Interviewer: The target is the alkylhydroperoxidase AhpD family core domain-containing protein from Chryseobacterium arachidis.

Target sequence: MSARFNWTTLHPAAYKAGIGIEMALQNSFLDPIQKELIKIRSSQINGCAFCLDMHTKDALKHGETPQRIFILNAWRDAKEFFTEEEQVILMITEEITLINQKGLTEETYEKAKKLFDETQISQIIMAAVAINMWNRIAKASHMEIGK

Starting binder: DDEEIEIAREFKKIYKEAFEEVNGDDSDEISDDELDDFVDNNTFLVGFWIKLHGLDLSVDEFLELLKEL

Predicted structure:
């Protein structure tokens, strides 16, 4: 089974804009492990196999452990494995990904302000939005893993 | 082969344009170190390109091709 279409050929300017967003995120305060947590968690929620395959491999390359990846979808019952900062990053990621539920709640935003400044919070949000864009393109175009 | 080279050239053109827009004009060359750094931090984007274009290359193989261009 192949992809439905090649989005990058149909919309090269949009792909370029996506590269630009990721370059801006590379310049953000987020380290590679923090970024991959956002990307993996959103990809789990959205069910994007292509994104999960790529981002779990990238996370391991940057020093993440398999154990943390295995338990990530249950992180609320495994808080000892994730720092306070990582927990708030994950809360924001889940609420941005599940935007139609309650959006970014005041409770989460208040917790975020205790750990991060306004620029950093906006960068966490931007990273969550960006991976959601990639998840949706990959899913809509039926991108396969393992090819 | 010629088709793989053409697809890699198009990626490099798009990357250079994005780099210039985000970081300002850095003259006319992308260094091997800049490509390494980008791909190390953005393996997904490169894999996304490779997959959609149907290339039978790994990300590392594609990176080596980009360096040759």
């Amino acid at each position: 089974m192949s992809a439905r279409f090649n989005w990058t050929t149909l919309h090269p300017a949009a792909y370029k804009a996506g590269i630009g967003i990721e370059m801006a995120l590379q310049n953000s305060f987020l380290d590679p492990i923090q970024k991959e947590l956002i990307k993996i968690r959103s990809s789990q929620i959205n069910g994007c196999a292509f994104c999960l395959d790529m981002h779990t491999k990238d996370a391991l390359k940057h020093g993440e452990t398999p154990q943390r990846i295995f338990i990530l979808n249950a992180w609320r019952d495994a808080k000892e494995f994730f720092t306070e900062e990582e927990q708030v990053i994950l809360m924001i990621t889940e609420e941005i990904t599940l935007i139609n539920q309650k959006g970014l709640t005041e409770e989460t935003y208040e917790k975020a302000k205790k750990l991060f400044d306004e620029t950093q919070i906006s960068q966490i949000i931007m990273a969550a939005v960006a991976i959601n864009m990639w998840n949706r393109i990959a899913k809509a175009s039926h991108m396969e893993i393992g090819k | 082969d010629d088709e793989e080279i053409e697809i890699a050239r198009e990626f490099k053109k798009i990357y250079k344009e994005a780099f210039e827009e985000v970081n300002g004009d850095d003259s006319d060359e992308i260094s091997d170190d800049e490509l390494d750094d980008f791909v190390d931090n953005n393996t997904f984007l490169v894999g996304f390109w490779i997959k959609l274009h149907g290339l039978d290359l790994s990300v590392d193989e594609f990176l080596e091709l980009l360096k040759e261009l």

Designer: All structures and binding effects here are computed rather than measured.

Interviewer: In the first trial, do K51V, L52M and S58T weaken or strengthen binding?

Designer: They strengthen predicted binding, and this variant becomes the parent. V51 gives up lysine's contact with target E144 but keeps target F50 and M143. The longer, flexible M52 adds packing on target W7 and T8, and T58 reaches target K147. No single mutation can take the credit.

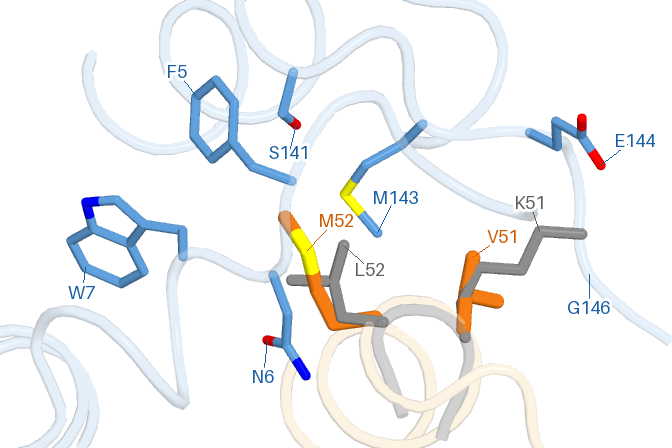
L52M and K51V near target N6, W7, M143 and E144, with old side chains gray, new ones orange and target residues blue. These views use one predicted model apiece and draw its polar contacts as dashes; the discussion ignores those that don't recur across predictions.

Interviewer: Where does L57K stand relative to the parent?

Designer: Level in the predictions, so the parent stays. Both leucine and lysine only graze target K147 from this loop.

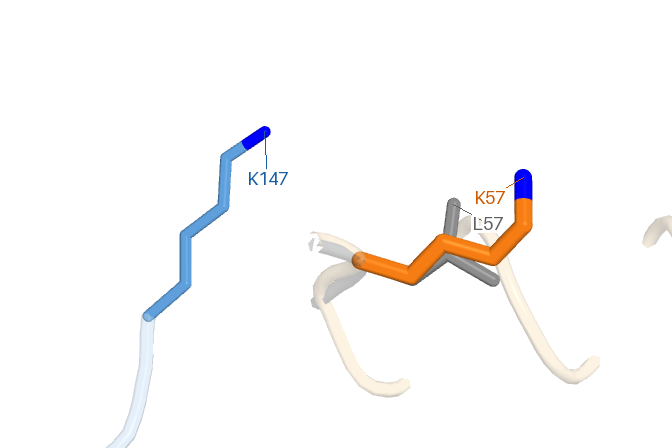
L57K beside target K147.

Interviewer: My colleague thinks N42I, F44Y and G54T together bind more poorly. Is that true?

Designer: Yes, far more poorly by prediction, with no reliable placement on the target. The parent's F44 nestles among target F50, C51, M54, H55 and W134, while the other two positions hardly make contact. An added hydroxyl may suit that largely nonpolar pocket badly, though losing the loop glycine could also matter.

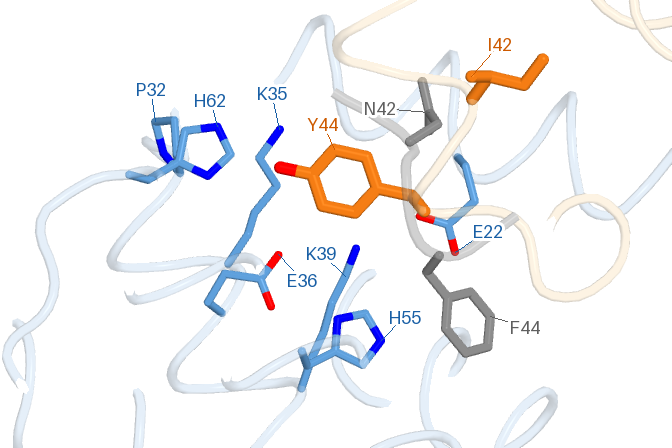
F44Y and N42I, overlaid on the parent's pose, near target E22, K35, H55 and H62.

Interviewer: Does V22Y lose affinity?

Designer: No, it gains predicted affinity and becomes the parent. Valine packs only against target M23. Tyrosine keeps that contact, reaches target A24 and hydrogen-bonds to target N27, so its reach and polar tip probably help.

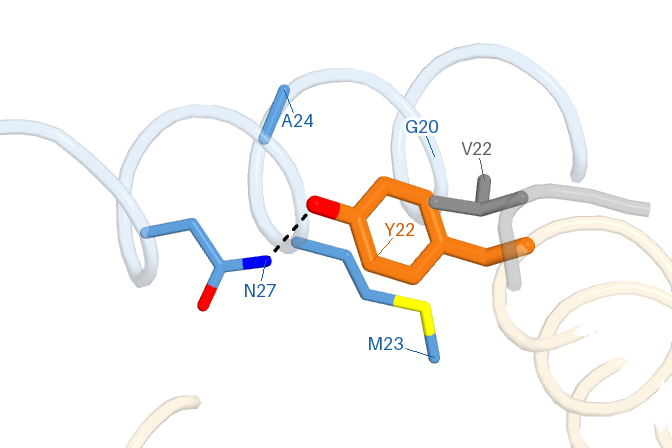
V22Y with target G20, M23, A24 and N27.

Interviewer: Following F11V, I14N and Y15G, how does the binder compare?

Designer: Predicted binding is far worse, and the complex has no dependable arrangement. The original side chains rest on target Y15, K16 and M23, respectively. The replacements strip nonpolar surface from the first helix, and glycine may also destabilize it.

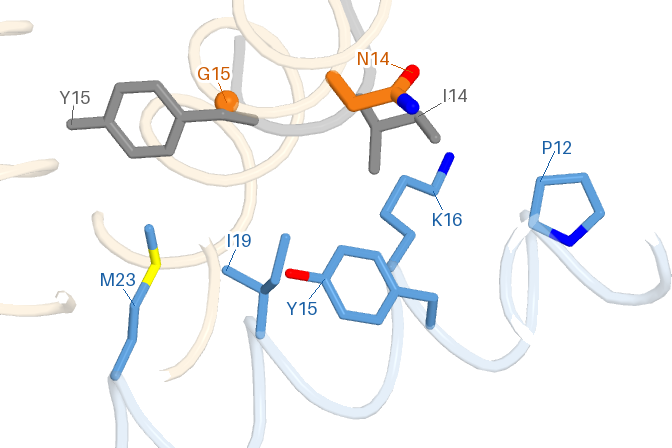
I14N and Y15G, overlaid on the parent's pose, near target Y15, K16, I19 and M23.

Interviewer: Do Y22V, V46Y and M52L weaken or strengthen binding?

Designer: They weaken it in the model. V22 loses the hydrogen bond to target N27, and L52 loses target W7 and T8. Y46 finds no lasting contact where valine brushed target Y15. Undoing earlier changes at 22 and 52 plausibly explains the decline.

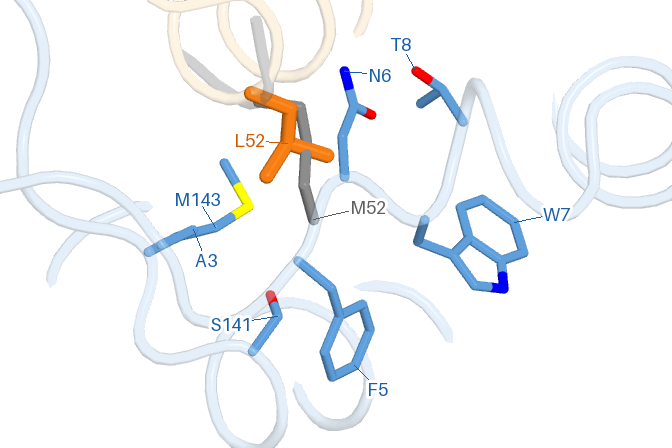
M52L beside target N6, W7, T8 and M143.

Interviewer: Where does the variant with F11Y, F44W and L45D stand?

Designer: Behind the parent in predicted binding. Y11 and W44 keep their predecessors' contacts. D45 loses leucine's packing on target I19 and W134 and puts a negative charge beside target E22, making it the likeliest culprit.

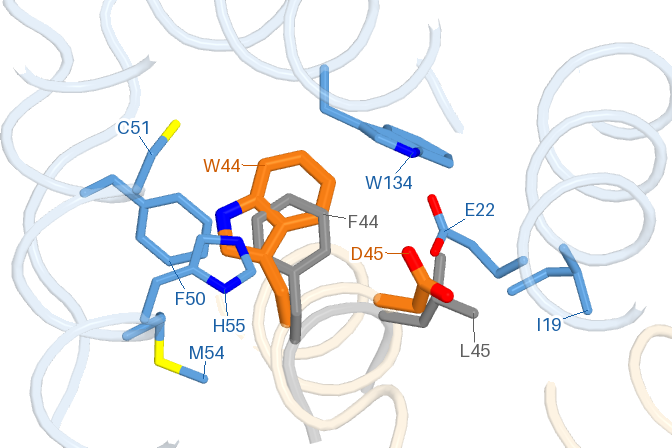
F44W and L45D among target I19, E22, F50 and W134.

Interviewer: Is my colleague right that Y22D, L45R and V51I bind more poorly?

Designer: Yes, the predicted loss is large. D22 gives up tyrosine's packing and hydrogen bond, while I51 merely adds target G146. R45 forms a salt bridge with target E22, but loses target I19 and approaches the positive target K39. Position 45 may need nonpolar packing more than either charge.

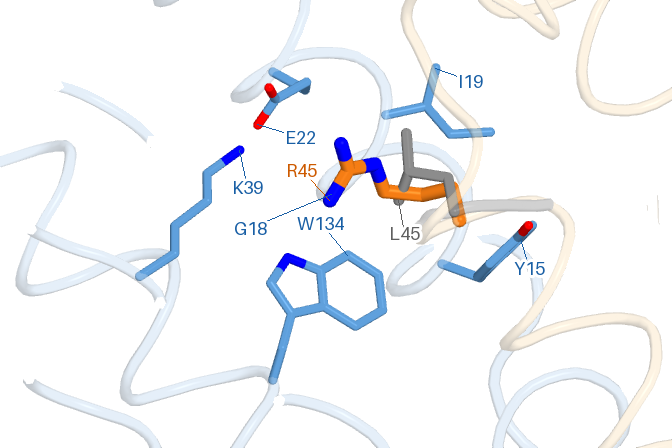
L45R near target I19, E22, K39 and W134.

Interviewer: Does W49F lose affinity?

Designer: No, predicted affinity is preserved, and the parent stays. Phenylalanine covers target T8 and Y15 as tryptophan does, so the smaller ring seems sufficient.

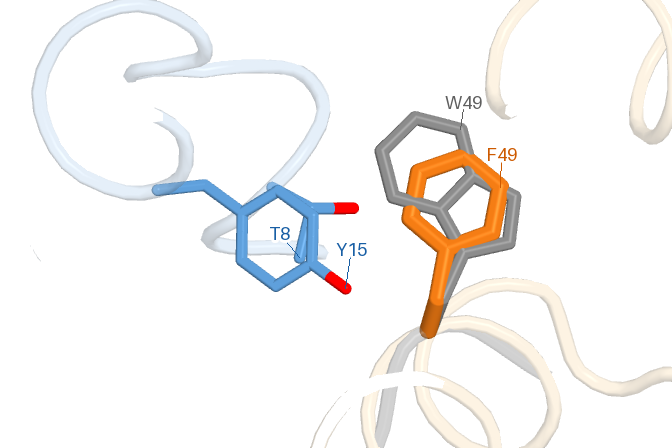
W49F against target T8 and Y15.

Interviewer: Following F48M, how does the binder compare?

Designer: It is predicted to bind worse. Phenylalanine fills a pocket formed by target W7, T8, Y15, F50, W134, I137 and M143. Methionine loses W7, Y15 and I137 there, and binder F44 slips off target F50 and C51. A flat ring probably fits these aromatic surroundings more fully.

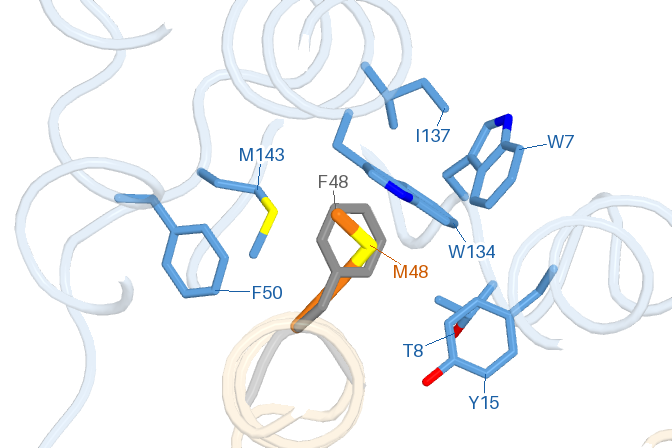
F48M among target W7, Y15, F50, W134 and I137.

Interviewer: Do V51E, M52Q and H53N weaken or strengthen binding?

Designer: Neither; predicted binding is steady, so they aren't kept. E51 trades target M143 for G146. Q52 retains most of methionine's packing and hydrogen-bonds to target S141 and the backbone of target W7. N53 still bonds to target N6, exchanging T9 for T8. This patch seems to accept polar groups that find partners.

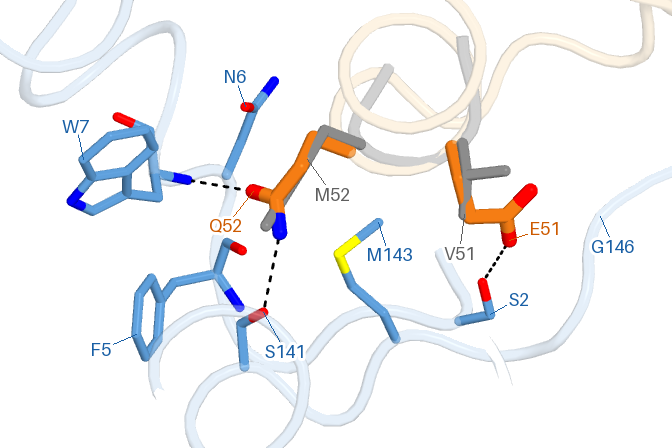
M52Q and V51E near target N6, W7, S141, M143 and G146.

Interviewer: Where does Y15V stand?

Designer: Ahead in the predictions, and it becomes the parent. Valine gives up tyrosine's contact with target M23 and only skims target I19. However, binder E17 and E21 now pack against target K16, and binder F38 against target M23. Removing bulk may let the neighbors settle closer.

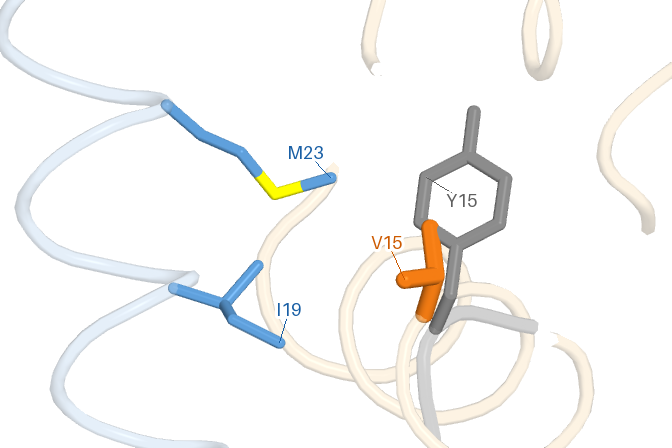
Y15V near target I19 and M23.

Interviewer: My colleague expects F48M to bind more poorly than this new parent. Is that so?

Designer: No, predicted binding is comparable, and the parent stays. Methionine again loses target W7 and I137, but this time keeps target Y15. That may soften the cost, which appears to depend on the rest of the binder.

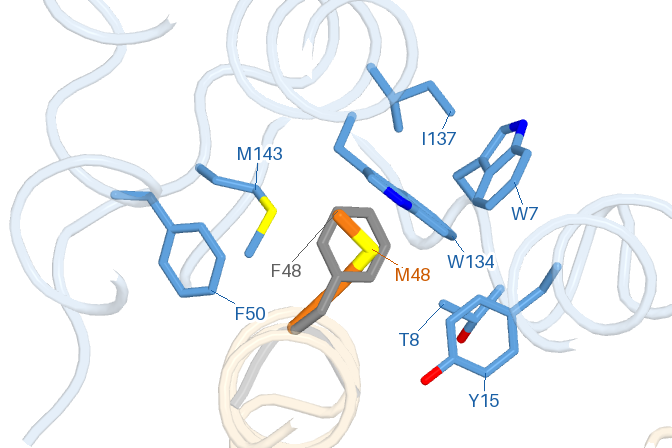
F48M with target W7, Y15, F50, W134 and I137.

Interviewer: Does F19P lose affinity?

Designer: Yes, a great deal in the model. Phenylalanine's packing on target M23 disappears, and binder E21 loses its salt bridge with target K16. Proline lacks a backbone amide hydrogen and probably distorts the first helix.

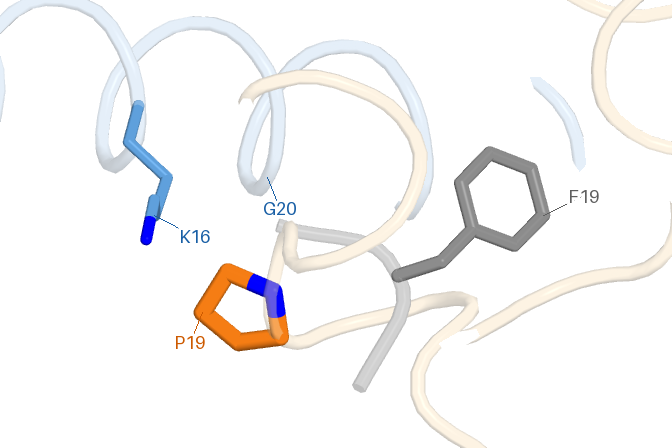
F19P near target K16 and G20, with the parent overlaid on the new pose.

Interviewer: Following Y22L, M52A and L57F, how does the binder compare?

Designer: Predicted binding is worse. In this parent Y22 lies against target K16, A17 and G20; leucine keeps only G20 and adds target M23. A52 retains the backbone hydrogen bond to target N6 but none of methionine's packing. F57 remains peripheral, so the smaller side chains are the likelier causes.

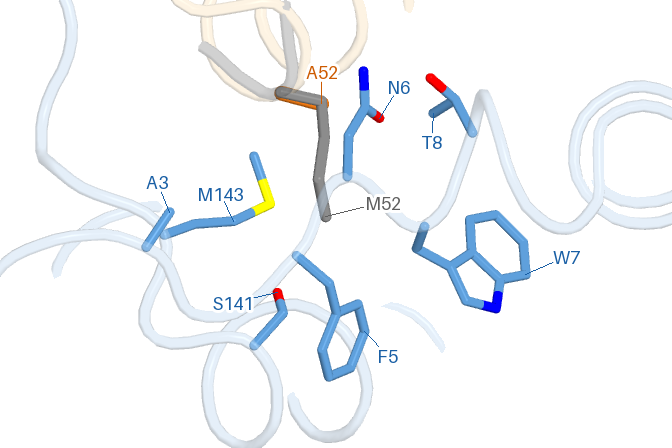
M52A beside target N6, W7, T8 and M143.

Interviewer: Do D40E, N42Q and H53N weaken or strengthen binding?

Designer: Neither, by prediction, so the parent remains. Position 40 has no stable partner either way, Q42 preserves the hydrogen bond to target Q26, and N53 keeps the one to target N6 while shifting from T9 to T8.

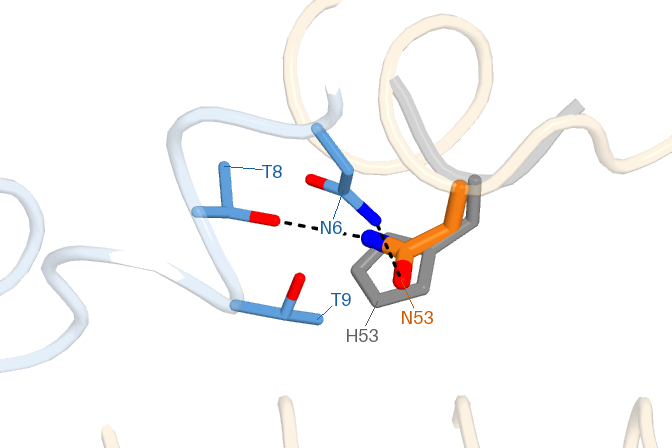
H53N with target N6, T8 and T9.

Interviewer: Where does the variant with Y22V, D37E and F48P stand?

Designer: Far behind in predicted binding. V22 retains only target G20, and position 37 remains marginal beside target Q26. P48 abandons most of phenylalanine's pocket, touching just target F50 and M143, and may also kink the third helix.

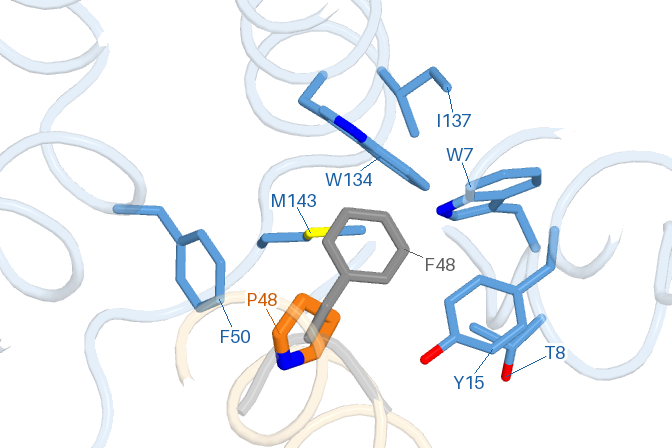
F48P among target W7, Y15, F50, W134 and M143.

Interviewer: Which design is best overall?

Designer: The one carrying Y15V, V22Y, K51V, L52M and S58T. It is predicted to bind far better than the start, with a confidently modelled interface.

Its sequence is: DDEEIEIAREFKKIVKEAFEEYNGDDSDEISDDELDDFVDNNTFLVGFWIVMHGLDLTVDEFLELLKEL

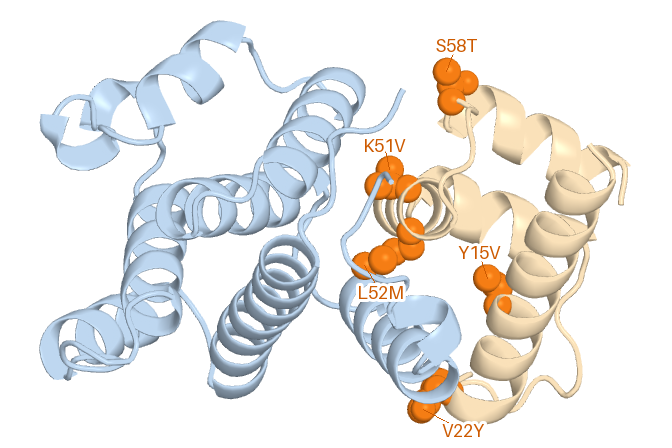
The final complex, with the target pale blue, the binder pale orange and side chains changed from the start as orange spheres.

Interviewer: What does this target want from a binder?

Designer: The predictions favor a nonpolar core on the binder's third helix: phenylalanine at 44 against target F50, M54 and W134, leucine at 45 against target I19, and phenylalanine at 48 in the pocket by target W7, though methionine there can be tolerated. Either aromatic tried serves at 49. Position 52 seems to want a long side chain, methionine or glutamine, reaching target T8 and M143, while 42 and 53 suit hydrogen bonds to target Q26 and N6.

On the first helix, they favor valine over tyrosine at 15, phenylalanine at 19 against target M23, and tyrosine at 22, with E17 and E21 pairing with target K16. They argue against helical prolines, stripping several packing side chains at once and, less certainly because other mutations came along, charge at 45 or tyrosine at 44.